Mutating a nanobody against a bacterial aspartyl-tRNA synthetase

The surface this nanobody covered on a bacterial aspartyl-tRNA synthetase was made up of helical segments, a short piece of the first strand and the loop that ends the sequence shown.

Target sequence: MQIILNQTERDILFRQDPTTRHDGGYQSFLIHLQKNTNRATGDLTLTMQDLEKIPRYAFDYGNGGWEGRLKNIFQRHLGLRLGRE

Starting nanobody: QVQLVETGGGLVQAGGSLRLSCAASGRSIIIGTMAWFRQAPGTEREFVALIVLLRKTNYADSVKGRFVISRDNDKNMAYLQMNSLKSEDTAIYYCGARGLFYRGSRYRPDGYEYWGQGTQVTVSS

Modelled complex:
Amino acid sequence: MQIILNQTERDILFRQDPTTRHDGGYQSFLIHLQKNTNRATGDLTLTMQDLEKIPRYAFDYGNGGWEGRLKNIFQRHLGLRLGRE
Amino acid sequence: QVQLVETGGGLVQAGGSLRLSCAASGRSIIIGTMAWFRQAPGTEREFVALIVLLRKTNYADSVKGRFVISRDNDKNMAYLQMNSLKSEDTAIYYCGARGLFYRGSRYRPDGYEYWGQGTQVTVSS
């Protein structure tokens, strides 16, 4: 599944420091998303696993920062519930 | 726009199995829900099974335990494995799809934007 991130969405995604990829599952997931994004065009390819992780990290860990950030990246593409029913 | 093509229909003896496939192409939107409906002569199109983007499923009571819906988002495919088929399962089976933001009941035909042309399933006794 391919989406195109606008500049604001890219800036938010790429603000995550790649050296944090081993800090936890959320940070590793953001760095994985960076690797699948063309920063110049905004092209991002999402796997089924990615589509499951986005709402899981946003909603299931009780972390408002994670929720806010993932909404700011993905809400325009996946809706308010980030693709979850 | 999205185009849907069903395959896998045919003639089968009661107690037998068939697997239906639905291929989606021409993508310009994220497909949220894919579903199977069926229509026998003289009846309205009825809900059989659905699967949402994150693979949650629902089934009509008449097929629970016998039919299994699945999807492959990378191939834009939906599948209906039909086991323990009965003569009452004889119908034209239609694949339906809807975008992620589309509204309406997922259990009703008017809740779907895109339809295939159908594939005939005939269960002989």
């Amino acid at each position: 599944m391919q989406i195109i991130l606008n500049q604001t969405e890219r800036d938010i995604l790429f603000r995550q420091d790649p050296t944090t990829r081993h800090d936890g599952g959320y940070q590793s997931f953001l760095i994985h998303l960076q690797k699948n994004t063309n920063r110049a065009t905004g092209d991002l390819t999402l796997t089924m696993q990615d589509l499951e992780k986005i709402p899981r990290y946003a909603f299931d860990y009780g972390n408002g920062g994670w929720e806010g950030r993932l909404k700011n990246i993905f809400q325009r593409h996946l809706g308010l519930r980030l693709g979850r029913e | 726009q999205v185009q849907l093509v069903e395959t896998g229909g045919g003639l089968v003896q009661a107690g037998g199995s068939l697997r239906l496939s639905c291929a989606a192409s021409g993508r310009s939107i994220i497909i949220g829900t894919m579903a199977w409906f069926r229509q026998a002569p003289g009846t309205e199109r009825e809900f059989v099974a659905l699967i949402v983007l994150l693979r949650k499923t629902n089934y009509a009571d008449s097929v629970k335990g016998r039919f299994v819906i699945s999807r492959d988002n990378d191939k834009n495919m939906a599948y209906l494995q039909m086991n323990s088929l009965k003569s009452e399962d004889t119908a034209i089976y239609y694949c339906g799809a809807r975008g992620l933001f589309y509204r309406g009941s997922r259990y009703r035909p008017d809740g779907y934007e895109y339809w295939g042309q159908g594939t005939q399933v005939t269960v002989s006794s």

All structures and outcomes here came from computer prediction, not measurement, and real binding may differ. Residues are numbered sequentially along each chain, not by an antibody scheme. Each variant was made from, and compared with, the best design up to that point, called the current lead.

1. The first variant had alanine in place of Val52, in CDR2. Valine's contacts were unknown, since the starting design could not be reliably placed on the target. Predicted affinity rose, and this became the current lead. Ala52 only grazed target Glu85, so the benefit may have come from making room.

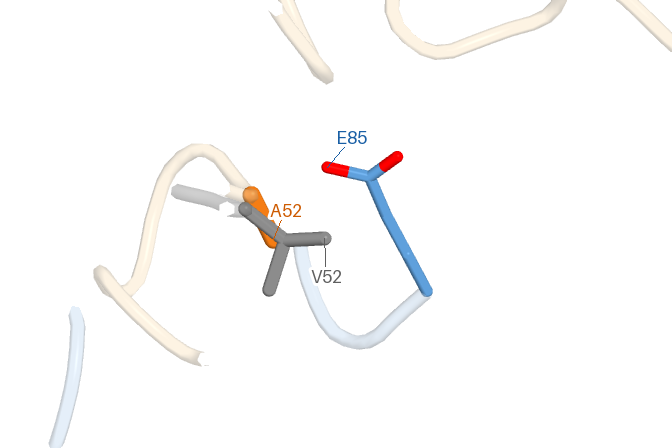
Alanine in place of Val52 near target Glu85, with the old side chain gray, the new one orange and the target blue. Throughout, dashed lines are the polar contacts of just the one model drawn; the text goes by what most predictions agree on, which may be fewer bonds.

2. Three mutations came together: methionine in place of Ile30 (CDR1), glycine in place of Arg55 (CDR2) and phenylalanine in place of Leu100 (CDR3). On the target, Ile30 had touched Met1, Arg55 had touched Met48, and Leu100 had touched Leu78 and Glu85. Computed binding went down sharply, and no dependable pose remained. With all three CDRs altered, no single mutation could be blamed.

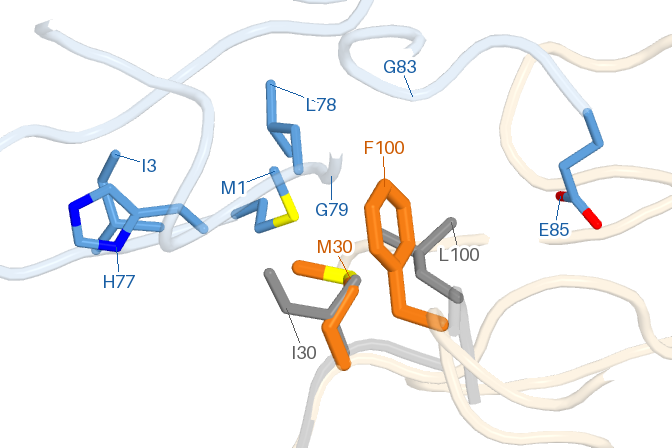
Phenylalanine in place of Leu100 and methionine in place of Ile30, overlaid on the earlier pose near target Met1, Leu78 and Glu85.

3. Next came serine in place of Leu54, a CDR2 residue resting against target Leu51 and Arg84. Predicted affinity fell steeply, leaving the nanobody's position uncertain. Small, polar serine probably could not replace leucine's hydrophobic packing.

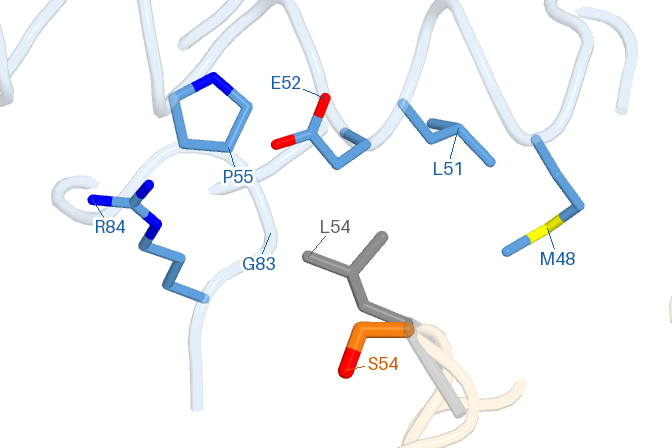
Serine in place of Leu54, overlaid on the earlier pose near target Leu51 and Arg84.

4. This variant had asparagine in place of Tyr102, glutamate in place of Asp110 and glutamine in place of Glu113, all CDR3 positions without lasting target contact. Computed binding went up, and all three were carried forward. The new residues made no consistent contact either, so the interface offered no explanation.

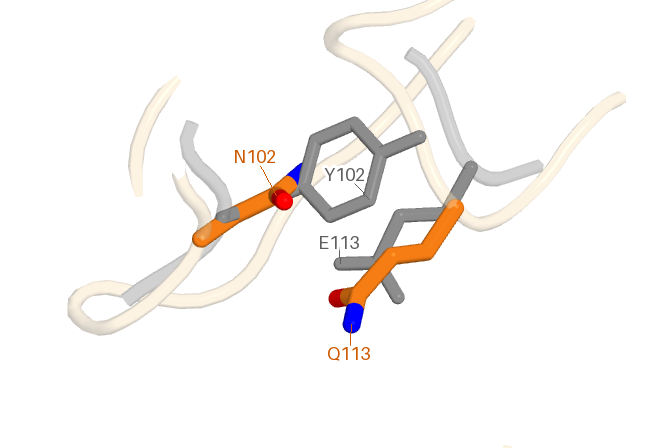
Asparagine in place of Tyr102 and glutamine in place of Glu113, with no target residue close enough to draw.

5. In CDR3, leucine went in place of Phe101, which had lain against target Gly79. Predicted affinity rose, giving a new lead. Leu101 packed on target Leu78 instead, and the nanobody's Arg106 came into contact with target Glu85. The smaller hydrophobic side chain may have let the loop settle more snugly.

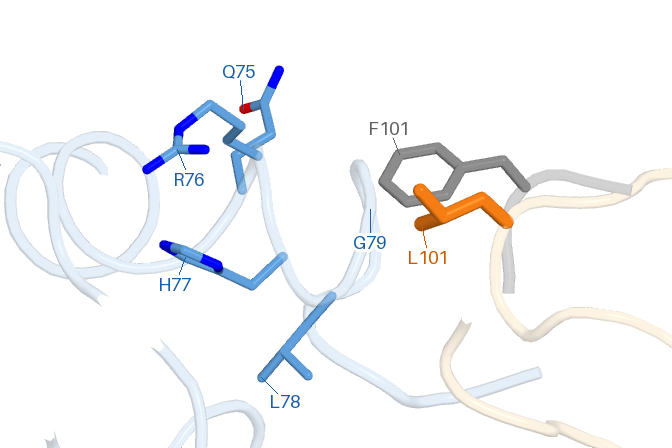
Leucine in place of Phe101, near target Leu78 and Gly79.

6. Arginine was tried in place of Leu53, whose CDR2 backbone formed a hydrogen bond to target Glu85. The result was a large fall in predicted affinity, with no reliable pose. Although a positive charge might seem suited to glutamate, the long side chain may have disturbed the backbone that held it.

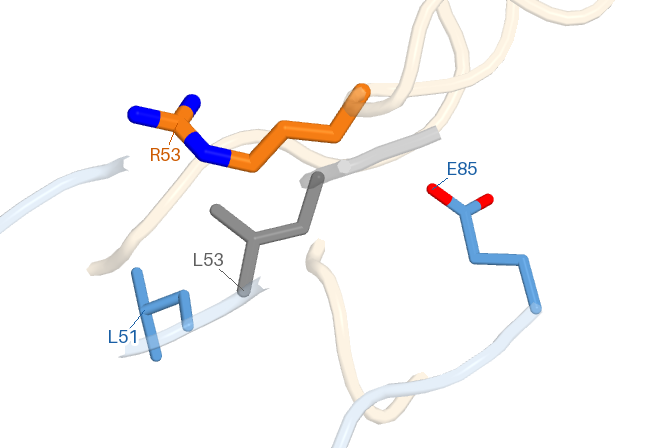
Arginine in place of Leu53, near target Leu51 and Glu85.

7. Proline went in place of Leu100, by now in contact with target Leu78, Gly83 and Glu85. Computed binding went far down, and the complex became poorly defined. Proline lacks leucine's reach and constrains the backbone, either of which could have spoiled the fit.

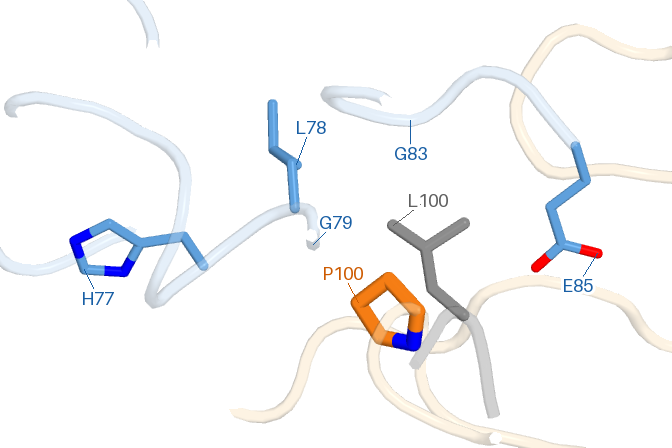
Proline in place of Leu100, near target Leu78, Gly83 and Glu85.

8. In CDR1, serine was put in place of Thr33, which hydrogen-bonded to target Glu85 through both backbone and side chain. Computed binding went up, and the mutation joined the lead. Ser33 kept both bonds. Losing threonine's methyl group may have eased crowding, though the contacts showed no difference.

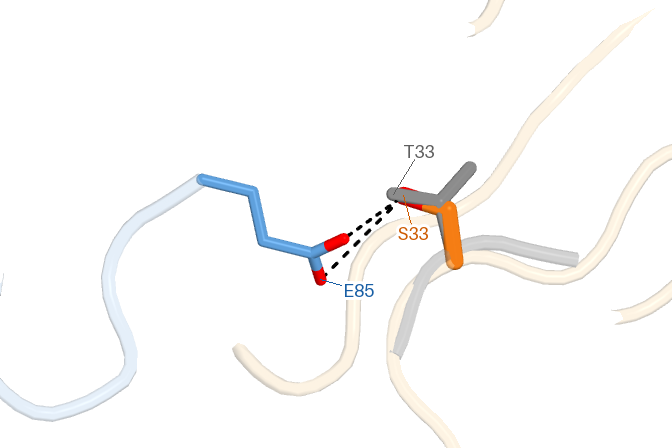
Serine in place of Thr33, beside target Glu85.

9. This variant had valine in place of Leu54, which in the current lead touched target Leu51, Gly83 and Arg84. Predicted affinity fell a long way, and no trustworthy pose emerged. Hydrophobicity alone seemed insufficient, as valine is shorter and branches closer to the backbone.

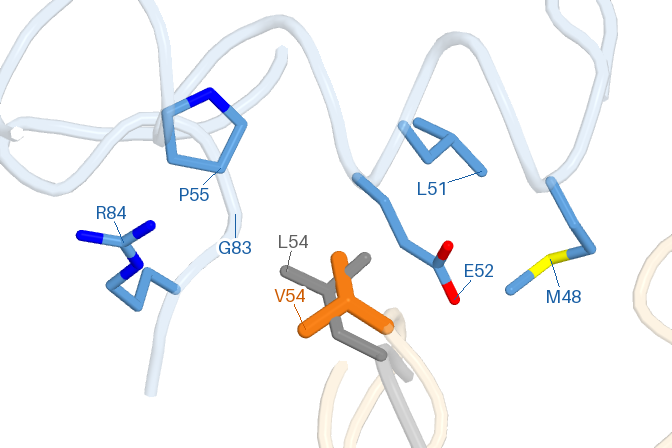
Valine in place of Leu54, near target Leu51, Gly83 and Arg84.

10. Glutamine went in place of Leu100, the CDR3 residue against target Leu78, Gly83 and Glu85. Computed binding went down heavily. Gln100 packed on target Leu78 and hydrogen-bonded to its backbone, the nanobody's Ile30 reached target Ile3, and its Arg106 formed a salt bridge with Glu85. However, the nanobody's Ser33 and Leu53 lost all their hydrogen bonds to Glu85, which probably outweighed those gains.

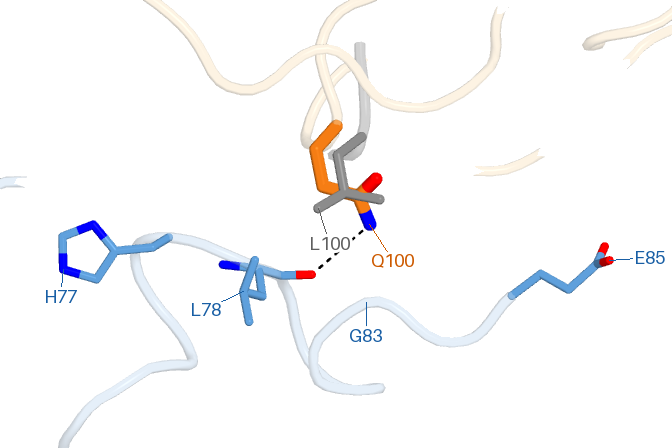
Glutamine in place of Leu100, near target Leu78, Gly83 and Glu85.

11. Glycine in place of Ser33, methionine in place of Leu54 and phenylalanine in place of Leu101 were combined. On the target, Ser33 had bonded to Glu85, Leu54 had touched Leu51, Gly83 and Arg84, and Leu101 had touched Leu78. Predicted affinity fell drastically, without a clear pose. The variant removed a bonding hydroxyl, reshaped a packing residue and undid an earlier gain, and any of these might have contributed.

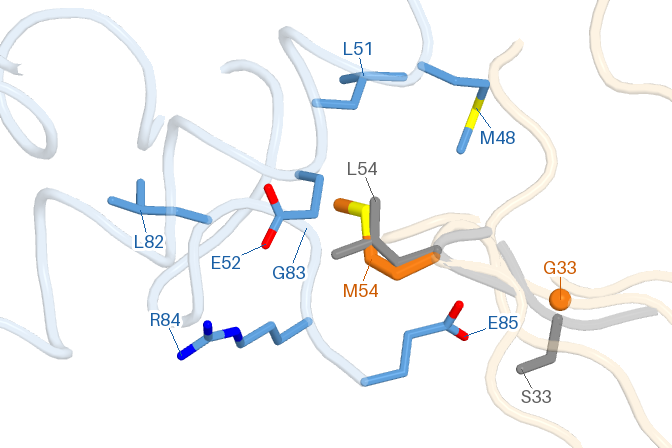
Methionine in place of Leu54 and glycine in place of Ser33, overlaid on the earlier pose near target Leu51, Arg84 and Glu85.

12. Serine in place of Lys56 (CDR2) came with two reversions, aspartate in place of Glu110 and glutamate in place of Gln113. None of the old residues had consistently touched the target. Computed binding held about level, and the lead stayed. The replacements also made no lasting contact, while the nanobody's Arg55 left target Met48 at little apparent cost.

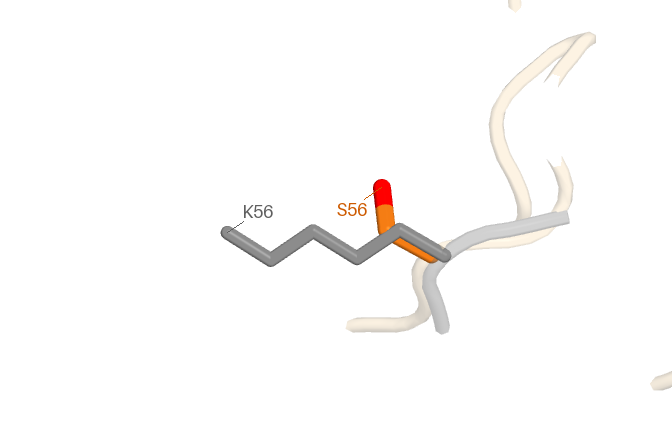
Serine in place of Lys56, with no target residue close enough to draw.

13. This variant had valine in place of Ile30, phenylalanine in place of Leu54 and isoleucine in place of Leu100. Their target partners had been Met1 for Ile30; Leu51, Gly83 and Arg84 for Leu54; and Leu78, Gly83 and Glu85 for Leu100. Predicted affinity fell sharply. All three positions kept their partners, with Val30 adding target Leu78 and Phe54 adding target Met48, Glu52 and Pro55. Yet the nanobody's Leu53 lost its bond to Glu85, and its Arg55 left Met48. The bulky ring may have displaced CDR2, but its effect was not isolated.

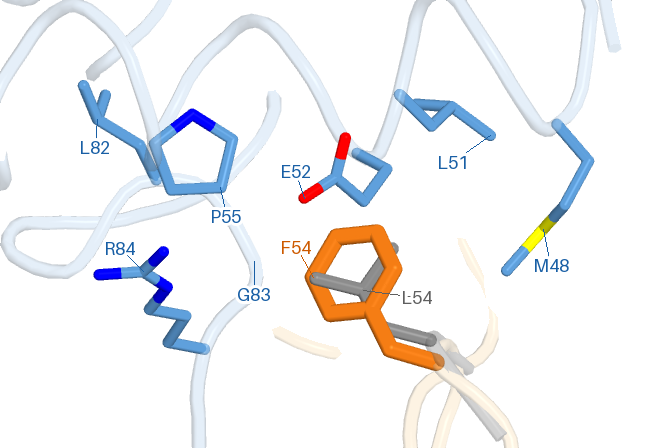
Phenylalanine in place of Leu54, near target Met48, Leu51, Glu52, Pro55, Gly83 and Arg84.

14. Tyrosine was tried in place of Ala52, which only brushed target Glu85. Computed binding went far down. Tyr52 packed against Glu85, and the nanobody's Arg106 gained a salt bridge to it, so the contacts did not account for the drop. Since alanine had also outperformed valine, the site probably had little spare room.

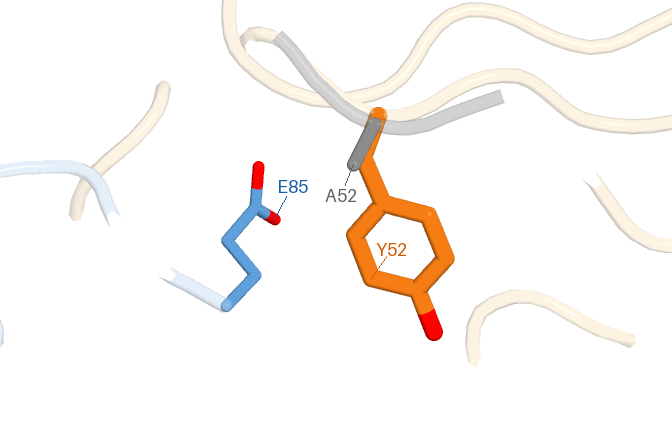
Tyrosine in place of Ala52, beside target Glu85.

15. Tyrosine returned in place of Asn102, which had no lasting target contact. Predicted affinity was essentially unchanged, and the lead kept asparagine. Tyr102 made no regular contact either, and the nanobody's Arg55 again left target Met48. The source of the fourth variant's gain remained unresolved.

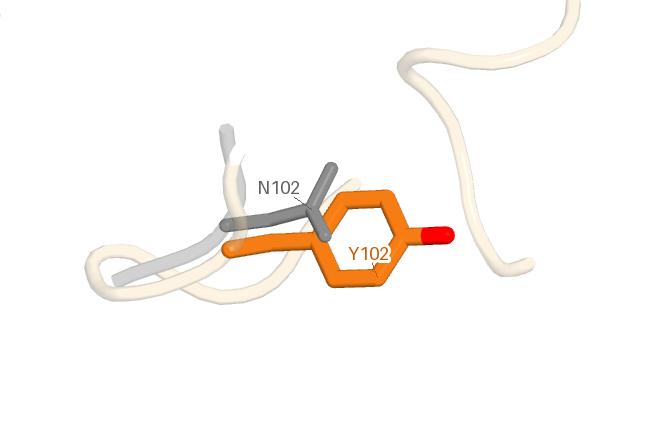
Tyrosine in place of Asn102, with no target residue close enough to draw.

16. Methionine was tested alone in place of Leu54, the residue against target Leu51, Gly83 and Arg84. A large fall in predicted affinity followed. Met54 kept Leu51 and Gly83 but lost Arg84, while the nanobody's Arg55 and Arg106 parted from target Met48 and Glu85, respectively. An unbranched, flexible chain apparently could not reproduce leucine's fit.

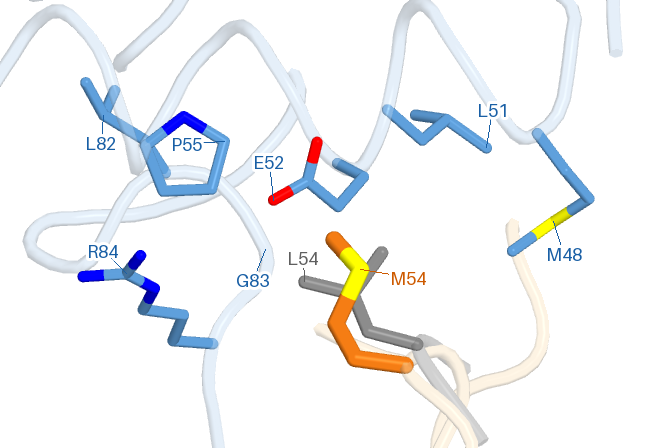
Methionine in place of Leu54, near target Leu51, Gly83 and Arg84.

The best design overall was the eighth variant, carrying Ser33, Ala52, Leu101, Asn102, Glu110 and Gln113. Its predicted affinity was far above that of the start, although its modelled interface was only moderately certain.

Final nanobody: QVQLVETGGGLVQAGGSLRLSCAASGRSIIIGSMAWFRQAPGTEREFVALIALLRKTNYADSVKGRFVISRDNDKNMAYLQMNSLKSEDTAIYYCGARGLLNRGSRYRPEGYQYWGQGTQVTVSS

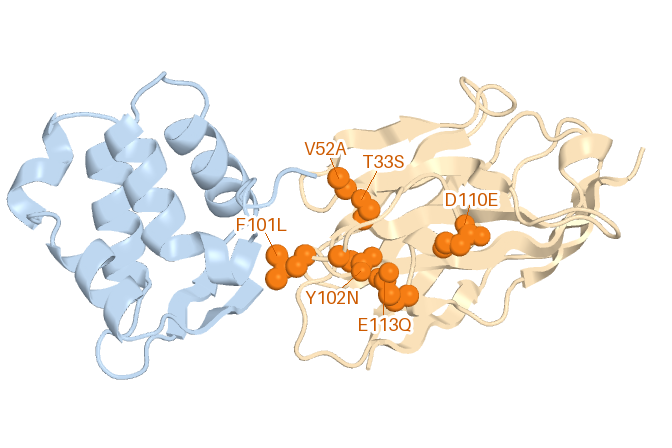
The final complex, with the target pale blue, the nanobody pale orange and the mutated side chains as orange spheres.

For this target, the predictions favored a nanobody that held target Glu85 with hydrogen bonds from Ser33 and the Leu53 backbone, with a small alanine nearby at position 52. They also favored leucines on either side: Leu54 against target Leu51, Gly83 and Arg84, and Leu100 and Leu101 against target Leu78. The nanobody's Ile30 on target Met1, framework Asn73 on target Met48 and Arg106 on target Glu85 completed the interface, though none was tested alone. Its Arg55 contact seemed dispensable, and positions 56, 102, 110 and 113 looked tolerant.

The predictions argued against bulk at nanobody position 52, arginine at 53 and every replacement tried for Leu54 or Leu100, although some were tested only in combination. Extra contacts, even a salt bridge, did not raise predicted affinity in variants that lost hydrogen bonds to target Glu85.